# Reading a minibinder's interface with a bacterial tyrosine phosphatase

The binder covers a patch of loops and helices where exposed aromatic rings and leucines lie among polar and charged side chains. This surface belongs to the target, a protein-tyrosine-phosphatase from Bacillales, and the 66-residue minibinder meets it with two helices.

Target sequence: MIRVLFICLGNICRSPMAEAIFRHIVTNNNLQDQFTIDSAGLGTWHIGNPPHQGTRKILDEKQISYEGQKARKIEAEDGEKFDYIIAMDQQNIDELQSIRQKHPDVVVKKLLDFVPDAKEANVPDPYFAGNFDYTYELVEAGCQQLFNYIEEQHHLDD

Starting binder sequence: QSFEEQDREYKNTIEALMQAVKMYRRLAEETGDPKYIRKLQETQALIKKYMQQFVRLLVDEERRNQ

This is the structural model for those sequences.
Amino acid sequence: MIRVLFICLGNICRSPMAEAIFRHIVTNNNLQDQFTIDSAGLGTWHIGNPPHQGTRKILDEKQISYEGQKARKIEAEDGEKFDYIIAMDQQNIDELQSIRQKHPDVVVKKLLDFVPDAKEANVPDPYFAGNFDYTYELVEAGCQQLFNYIEEQHHLDD
Amino acid sequence: QSFEEQDREYKNTIEALMQAVKMYRRLAEETGDPKYIRKLQETQALIKKYMQQFVRLLVDEERRNQ
């Protein structure tokens, strides 16, 4: 079982988008039974909310499901429950140091760290910038490269 | 000031600023007056600042309880 957690600030824009896209990729490769996929936020002000309307709109256009996704706060126990904790930007990484220190075997990296020669180091927060199409392009590319990395590391390709 | 008091104050402040964002966005759209674009941008900067501060408070509280 490979356990992947996506993290952003509020868990309504970037990390639920990444969760949905990554789940879609895994399902399209018939690997859904080998993965646990989730997302969480660093803050608490959106807890219980579905993905942001802008995230839902782009996922609907791409026919990607986000069914049942609701914002939650990251917990210390997530360091025990996940093999990969994937953040959207460097500020997210900086706030994850306690989990990194307690769980050195957990891979804690930015999504775009997996993209060779990435145009961006960080996924911009569309909550403030408003460009959900650009966010989708970055997140989709990151999720595909993350999947390729995990597939190789865990010998999942037949 | 206790963690619970600070937690409540941050949540209330962020919620109030989110309502202000909705108001200024509506006013900018309805009036076309550029002062409401400026107020919208200023309010969004405040939200970002308070969210970052609140995350640090949450992290610090988690450390204190370890």

Every structure and outcome here is a computed prediction, and none comes from a binding measurement. Mutations are always in the binder, and each design is built on and compared with the current lead, the highest-ranked sequence up to that point.

## 1. p.Lys11Arg/p.Gln52Leu

What happens when a lysine in helix 1 becomes arginine and a glutamine in helix 2 becomes leucine? The design ranks higher and becomes the current lead, carrying both mutations forward. Position 11 only grazes target Thr44 with either side chain, while position 52 trades a hydrogen bond to target Gln91 for packing against it. That packing, or leucine's preference for helices, may contribute, but neither mutation can be credited alone.

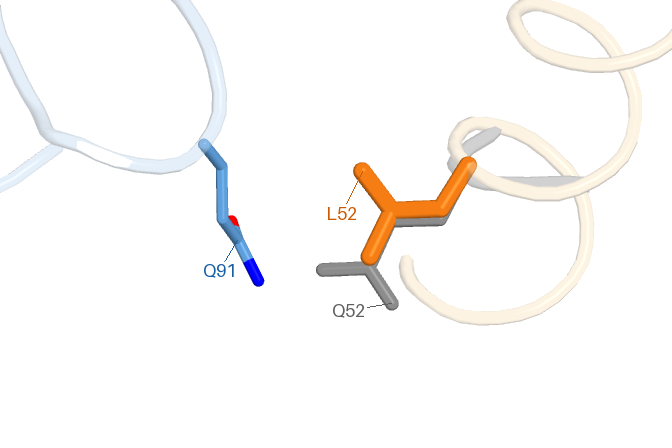
Close-up of p.Gln52Leu beside target Gln91, with the old side chain gray, the new one orange and target residues blue. Each close-up shows one of several predicted models, with close polar atoms joined by dashes; the text follows the consensus of the predictions, so the two can differ.

## 2. p.Arg11Leu

How does leucine fare at position 11? It is predicted to be strongly deleterious, so Arg11 stays. The arginine merely brushes target Thr44, yet the mutant cannot be placed reliably on the target. So faint a contact does not explain the loss.

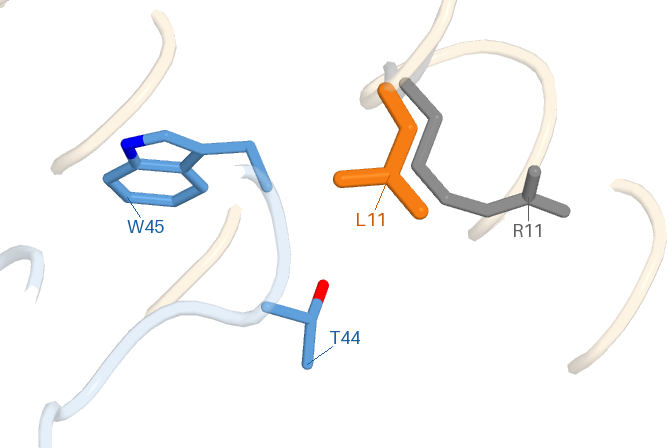
Mutation p.Arg11Leu, overlaid on the earlier design's pose, with target Thr44 and Trp45.

## 3. p.Lys48Leu

And leucine in place of a lysine in helix 2? This design ranks far lower and is set aside. Lys48 lies against target Phe128, whereas the mutant has no dependable binding arrangement. Lysine's long, flexible hydrocarbon stem can rest on a ring while its charge stays in water, a combination that leucine may be unable to replace.

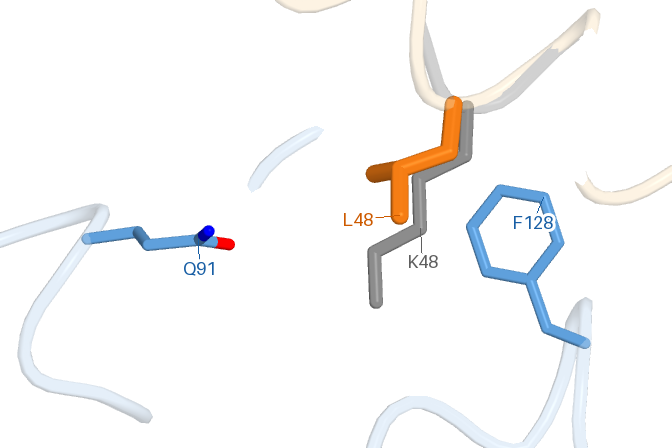
Target Gln91 and Phe128 with p.Lys48Leu, superimposed on the earlier design's pose.

## 4. p.Gln44Phe/p.Arg56His

What do two new rings on helix 2 do? Together they are expected to hurt badly, and neither is kept. In the current lead, Gln44 skims target Phe128 and Arg56 forms a salt bridge with target Glu95; the mutant's placement is uncertain. Histidine, shorter and mostly uncharged, would probably give up that bridge, although the phenylalanine could also be responsible.

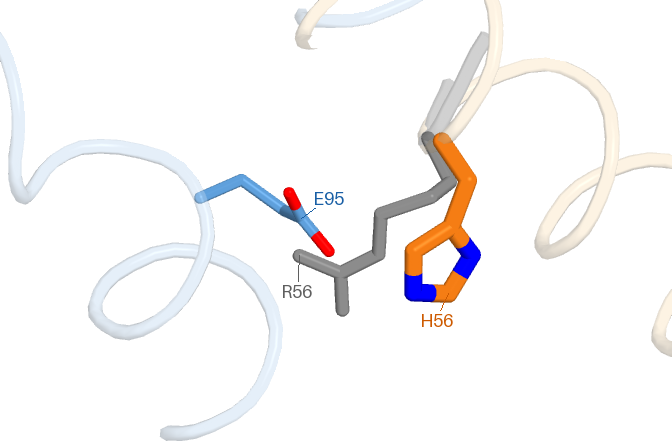
Mutation p.Arg56His near target Glu95, laid onto the earlier design's pose.

## 5. p.Phe54Trp

What if the aromatic side chain at position 54 of helix 2 grows? The design ranks lower, and Phe54 remains. Either ring rests against target Trp45, but with tryptophan, binder Met18 and Val55 both lose contact with that residue. Met18 also leaves target His46 and meets target Tyr127. The larger ring seems to keep its own contact at its neighbours' expense.

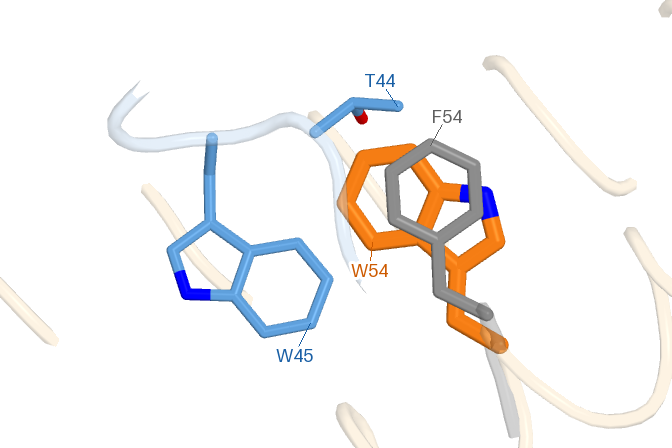
Mutation p.Phe54Trp with target Thr44 and Trp45.

## 6. p.Leu58Phe

One helical turn further along, how does phenylalanine compare with leucine? It is predicted to destabilize the complex greatly and is dropped. Leu58 leans on Lys73 in a target loop, while the mutant yields no trustworthy complex. A broad, rigid ring may be too bulky for this space.

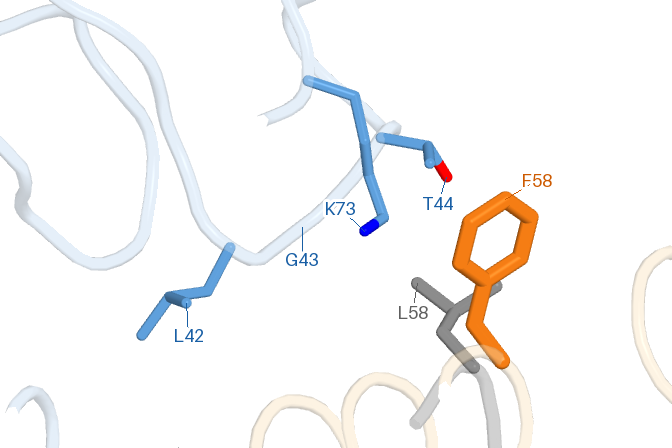
Mutation p.Leu58Phe among target Leu42, Gly43, Thr44 and Lys73.

## 7. p.Met51Tyr

What follows from putting tyrosine at position 51 of helix 2? The design ranks far below the current lead, which keeps its methionine. Met51 nestles among target Leu9, Trp45 and Tyr127, and with tyrosine no clear binding mode emerges. A flexible, nonpolar chain can presumably follow the contours of this cluster where a stiff ring with a hydroxyl cannot.

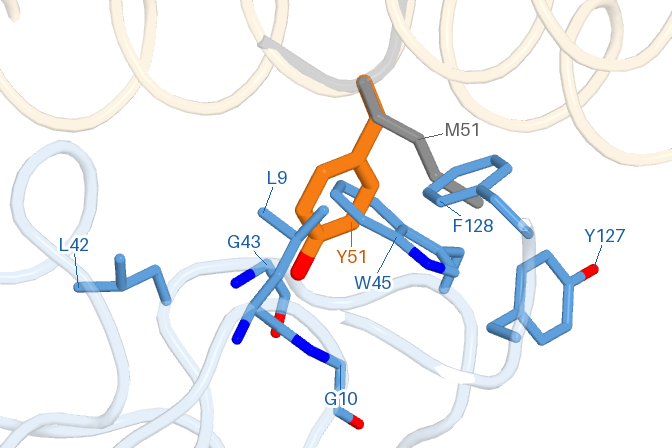
Mutation p.Met51Tyr on the earlier design's pose, with target residues including Leu9, Trp45, Tyr127 and Phe128.

## 8. p.Leu58Met

Back at position 58, what does an unbranched side chain do? Methionine is predicted to be deleterious, though less so than phenylalanine, and Leu58 stays. It preserves the contact with target Lys73 and adds target Thr44, but binder Met18 loses target His46. Reaching another residue need not improve a design, and compact leucine may simply fit better.

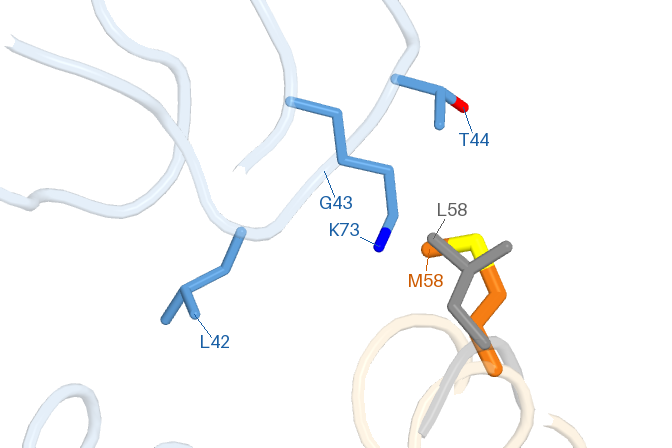
Target Leu42, Gly43, Thr44 and Lys73 around p.Leu58Met.

## 9. p.Val55Asn

How does a small polar residue fare at position 55 of helix 2? It is expected to hurt severely and is not adopted. Val55 sits against target Leu42, Trp45 and Glu95, while the asparagine design has no well-defined position on the target. Burying an amide beside leucine and tryptophan probably costs it hydrogen bonds to water without adequate replacements.

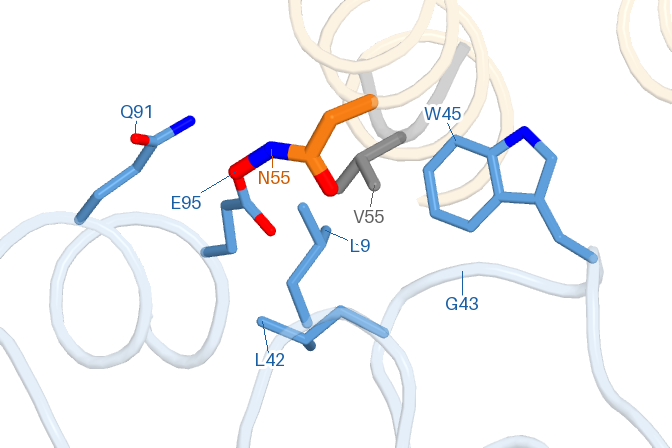
Mutation p.Val55Asn with target residues including Leu42, Trp45 and Glu95.

## 10. p.Arg56Glu

What is the effect of reversing the charge at position 56? The reversal is predicted to destabilize the complex, so arginine is retained. The salt bridge with target Glu95 gives way to neighbouring negative charges, which likely repel. Elsewhere, binder Met18 gains target Tyr127, and binder Gln44 settles against target Phe128 and hydrogen-bonds to its backbone, apparently without making up the difference.

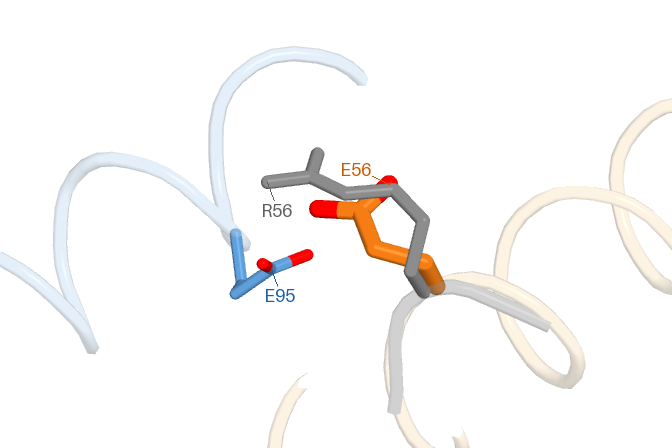
Mutation p.Arg56Glu beside target Glu95.

## 11. p.Ile14Trp

Turning to helix 1, what does tryptophan do at position 14? The design ranks much lower, leaving the current lead unchanged. Ile14 contacts target Trp45, and once it is replaced the binder's placement becomes unreliable. Two tryptophans can stack, but there may be room here only for a smaller side chain.

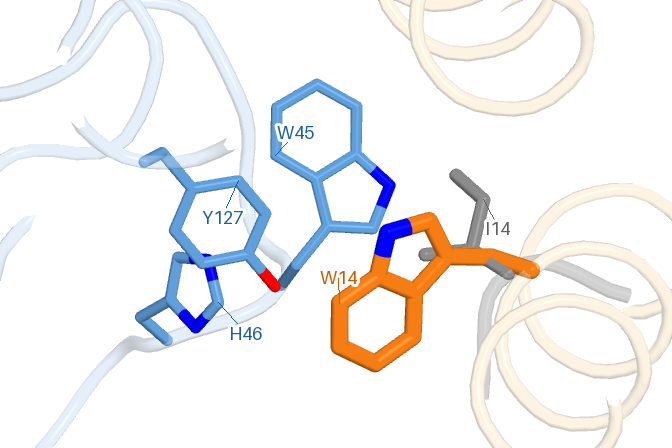
Mutation p.Ile14Trp with target Trp45, His46 and Tyr127.

## 12. p.Met18Tyr

And tyrosine one turn away, at position 18? It is predicted to be highly deleterious and is discarded. Met18 touches target Trp45 and His46 in the current lead, whereas the mutant gives no convincing bound structure. As at position 51, methionine may adapt to the target's rings more easily than another ring can.

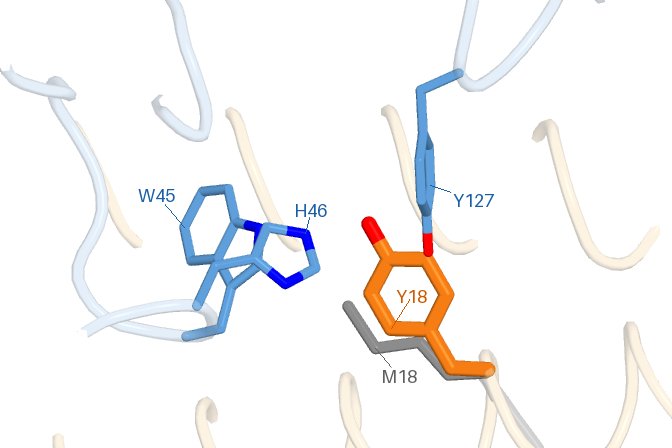
Mutation p.Met18Tyr overlaid on the earlier design's pose, near target Trp45, His46 and Tyr127.

## 13. p.Ile47Leu

What comes of exchanging isoleucine for its isomer at position 47 of helix 2? The design ranks far higher, and Leu47 joins Arg11 and Leu52 in the current lead. Both isomers lie against target Phe128. Elsewhere, binder Met18 loses target His46 and binder Leu58 loses target Lys73, so the contacts alone do not explain the gain. Moving the branch away from the backbone may suit the helix or improve the fit to the ring.

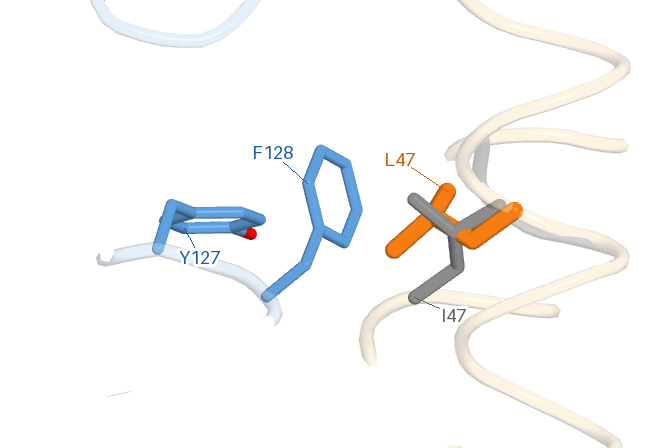
Mutation p.Ile47Leu beside target Tyr127 and Phe128.

## 14. p.Met18His

How does histidine, a smaller ring than tyrosine, behave at position 18? It is expected to hurt greatly, and Met18 stays. Methionine's packing against target Trp45 is replaced by a hydrogen bond to target Tyr127. Together with the tyrosine result, this suggests that pliable, nonpolar cover for Trp45 is worth more here than a ring with a polar group.

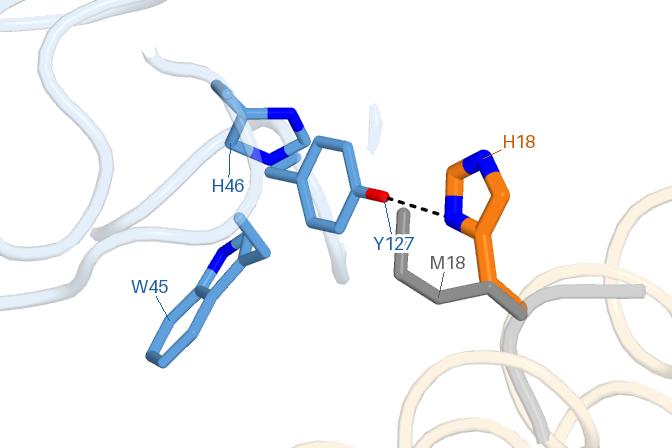
Target Trp45, His46 and Tyr127 around p.Met18His.

## 15. p.Lys22Gln/p.Leu47Met

What about glutamine at position 22 of helix 1, paired with methionine at 47? The pair is predicted to be about neutral and is not carried forward. Position 22 has no consistent contact with the target in either form. Met47 keeps target Phe128 and adds target Tyr127, while binder Leu58 regains target Lys73. Methionine therefore looks acceptable at 47, although its effect is not isolated.

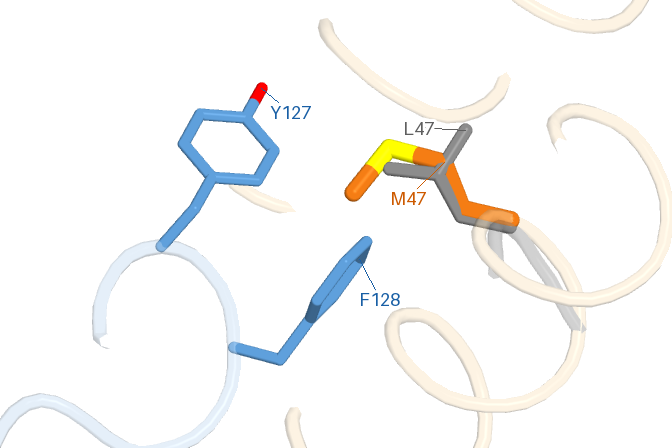
Mutation p.Leu47Met with target Tyr127 and Phe128.

## 16. p.Val55Asn/p.Val59Arg

What if asparagine at 55 comes with arginine at 59, on the next turn of helix 2? The design ranks far lower, and both valines remain. Val55 contacts target Leu42, Trp45 and Glu95, and Val59 just reaches Glu95; the mutant's binding geometry is unresolved. Arginine could in principle pair with that glutamate, but there is no sign of rescue. Given design 9, the asparagine may be enough to explain the result.

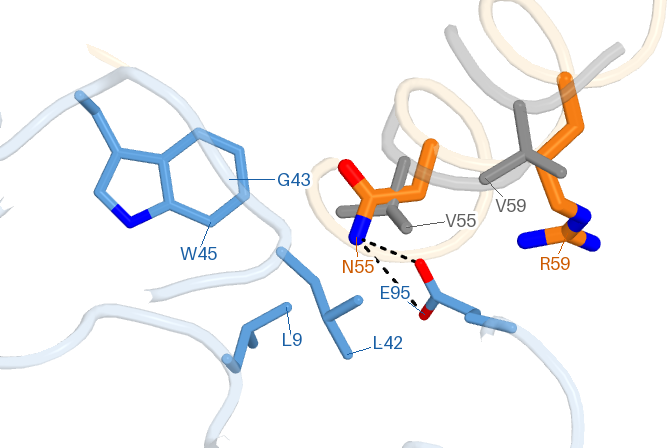
Mutations p.Val55Asn/p.Val59Arg with target Leu9, Leu42, Gly43, Trp45 and Glu95.

## 17. p.Gln44Arg/p.Leu47Lys

How do positive charges fare at positions 44 and 47? They are predicted to destabilize the complex severely, and the current lead stands. Gln44 lightly touches target Tyr127 and Phe128, and Leu47 rests on Phe128; the mutant cannot be positioned with any assurance. Replacing a nonpolar partner of that ring with a charged one is a plausible cause, but the arginine may share the blame.

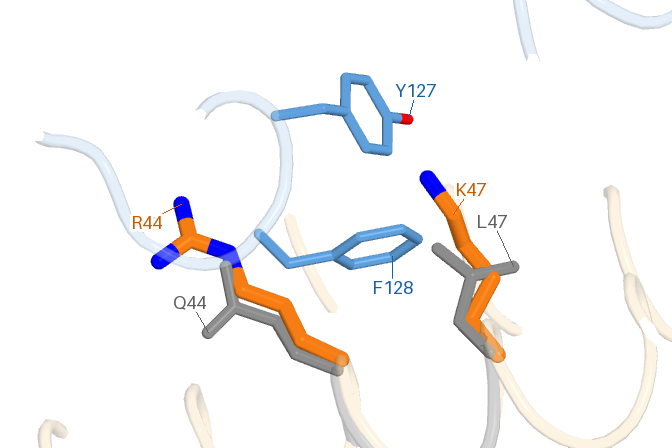
Mutations p.Gln44Arg/p.Leu47Lys on the earlier design's pose, beside target Tyr127 and Phe128.

## 18. p.Lys48Phe

What does an aromatic residue do at position 48? It is predicted to be strongly deleterious, so Lys48 is kept. The lysine lies along target Phe128, and no reliable complex emerges with phenylalanine. Both hydrophobic replacements rank far lower, which suggests that lysine's flexibility or charged tip matters beyond its nonpolar contact.

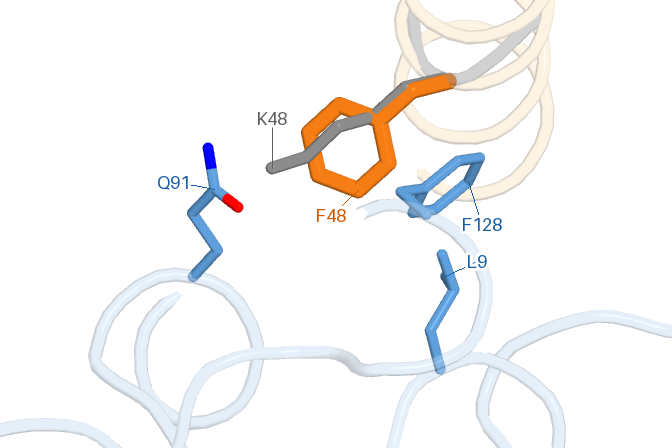
Mutation p.Lys48Phe superimposed on the earlier design's pose, with target Leu9, Gln91 and Phe128.

## 19. p.Phe54His

What happens with a smaller, polar ring at position 54? Histidine is predicted to be beneficial and enters the current lead. It packs against target Trp45 as phenylalanine does and adds a hydrogen bond to it, while binder Val59 now presses against target Glu95. The likely advantage is a polar interaction gained with the packing intact, unlike histidine at 18, which gives up one for the other.

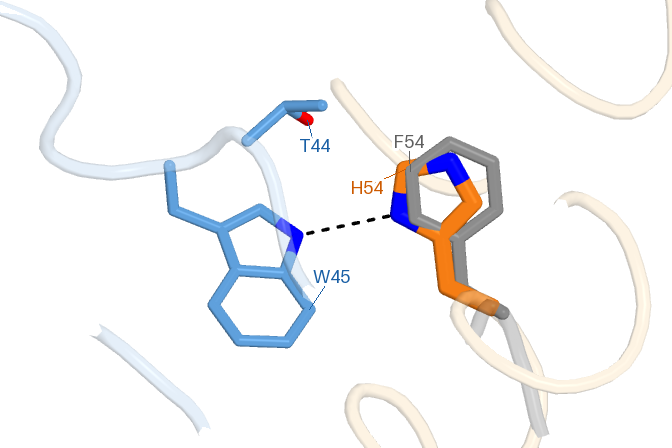
Mutation p.Phe54His beside target Thr44 and Trp45.

## What does this target want from a binder?

The best design overall is design 19, which carries p.Lys11Arg/p.Ile47Leu/p.Gln52Leu/p.Phe54His. It ranks far higher than the start, and its interface is predicted with confidence.

Final binder sequence: QSFEEQDREYRNTIEALMQAVKMYRRLAEETGDPKYIRKLQETQALLKKYMLQHVRLLVDEERRNQ

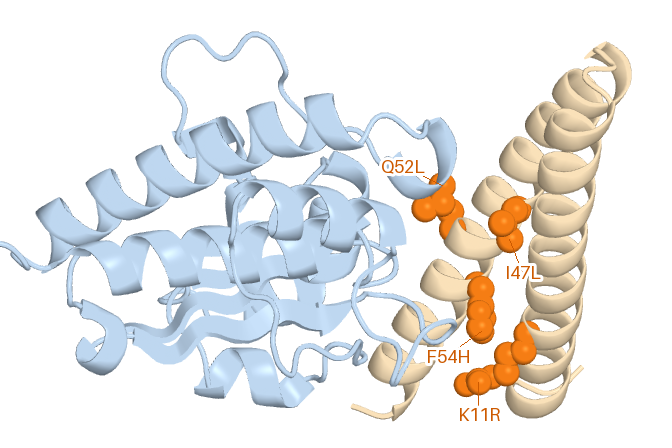
The whole final complex, with the target pale blue, the binder pale orange and the side chains that differ from the start as orange spheres.

The predictions favor a closely fitted, largely nonpolar surface around target Trp45. Binder Ile14, Met51 and Val55 supply it, with Met51 also reaching target Leu9 and Phe128, and Val55 reaching target Leu42 and Glu95. At binder position 54 they favor a compact ring that both packs and hydrogen-bonds. Methionine is preferred to either ring tried at 18, although it is not among the final modelled contacts.

At target Phe128, they favor leucine at binder position 47, with methionine a possible alternative, and lysine at 48. Binder Gln44 adds a hydrogen bond to the backbone of Phe128.

Further along helix 2, the favored arrangement sets a positive Arg56 opposite target Glu95 and a compact Leu58 against target Lys73. In the final model, binder Leu52 also meets target Gln91, Val59 meets target Glu95, Glu62 forms a salt bridge with target Lys73, and Gln66, beyond the helix, hydrogen-bonds to target Ser98. None of these last positions is tested alone.

The predictions disfavor larger aromatic side chains at binder positions 14, 18, 51, 54 and 58, asparagine at 55, a negative charge at 56, and the hydrophobic replacements tried at 11 and 48. Positive charges introduced together at 44 and 47 are also disfavored. On this surface, they favor side chains of moderate size that fit around the target's own rings, with polar groups placed where they find a partner without giving up packing.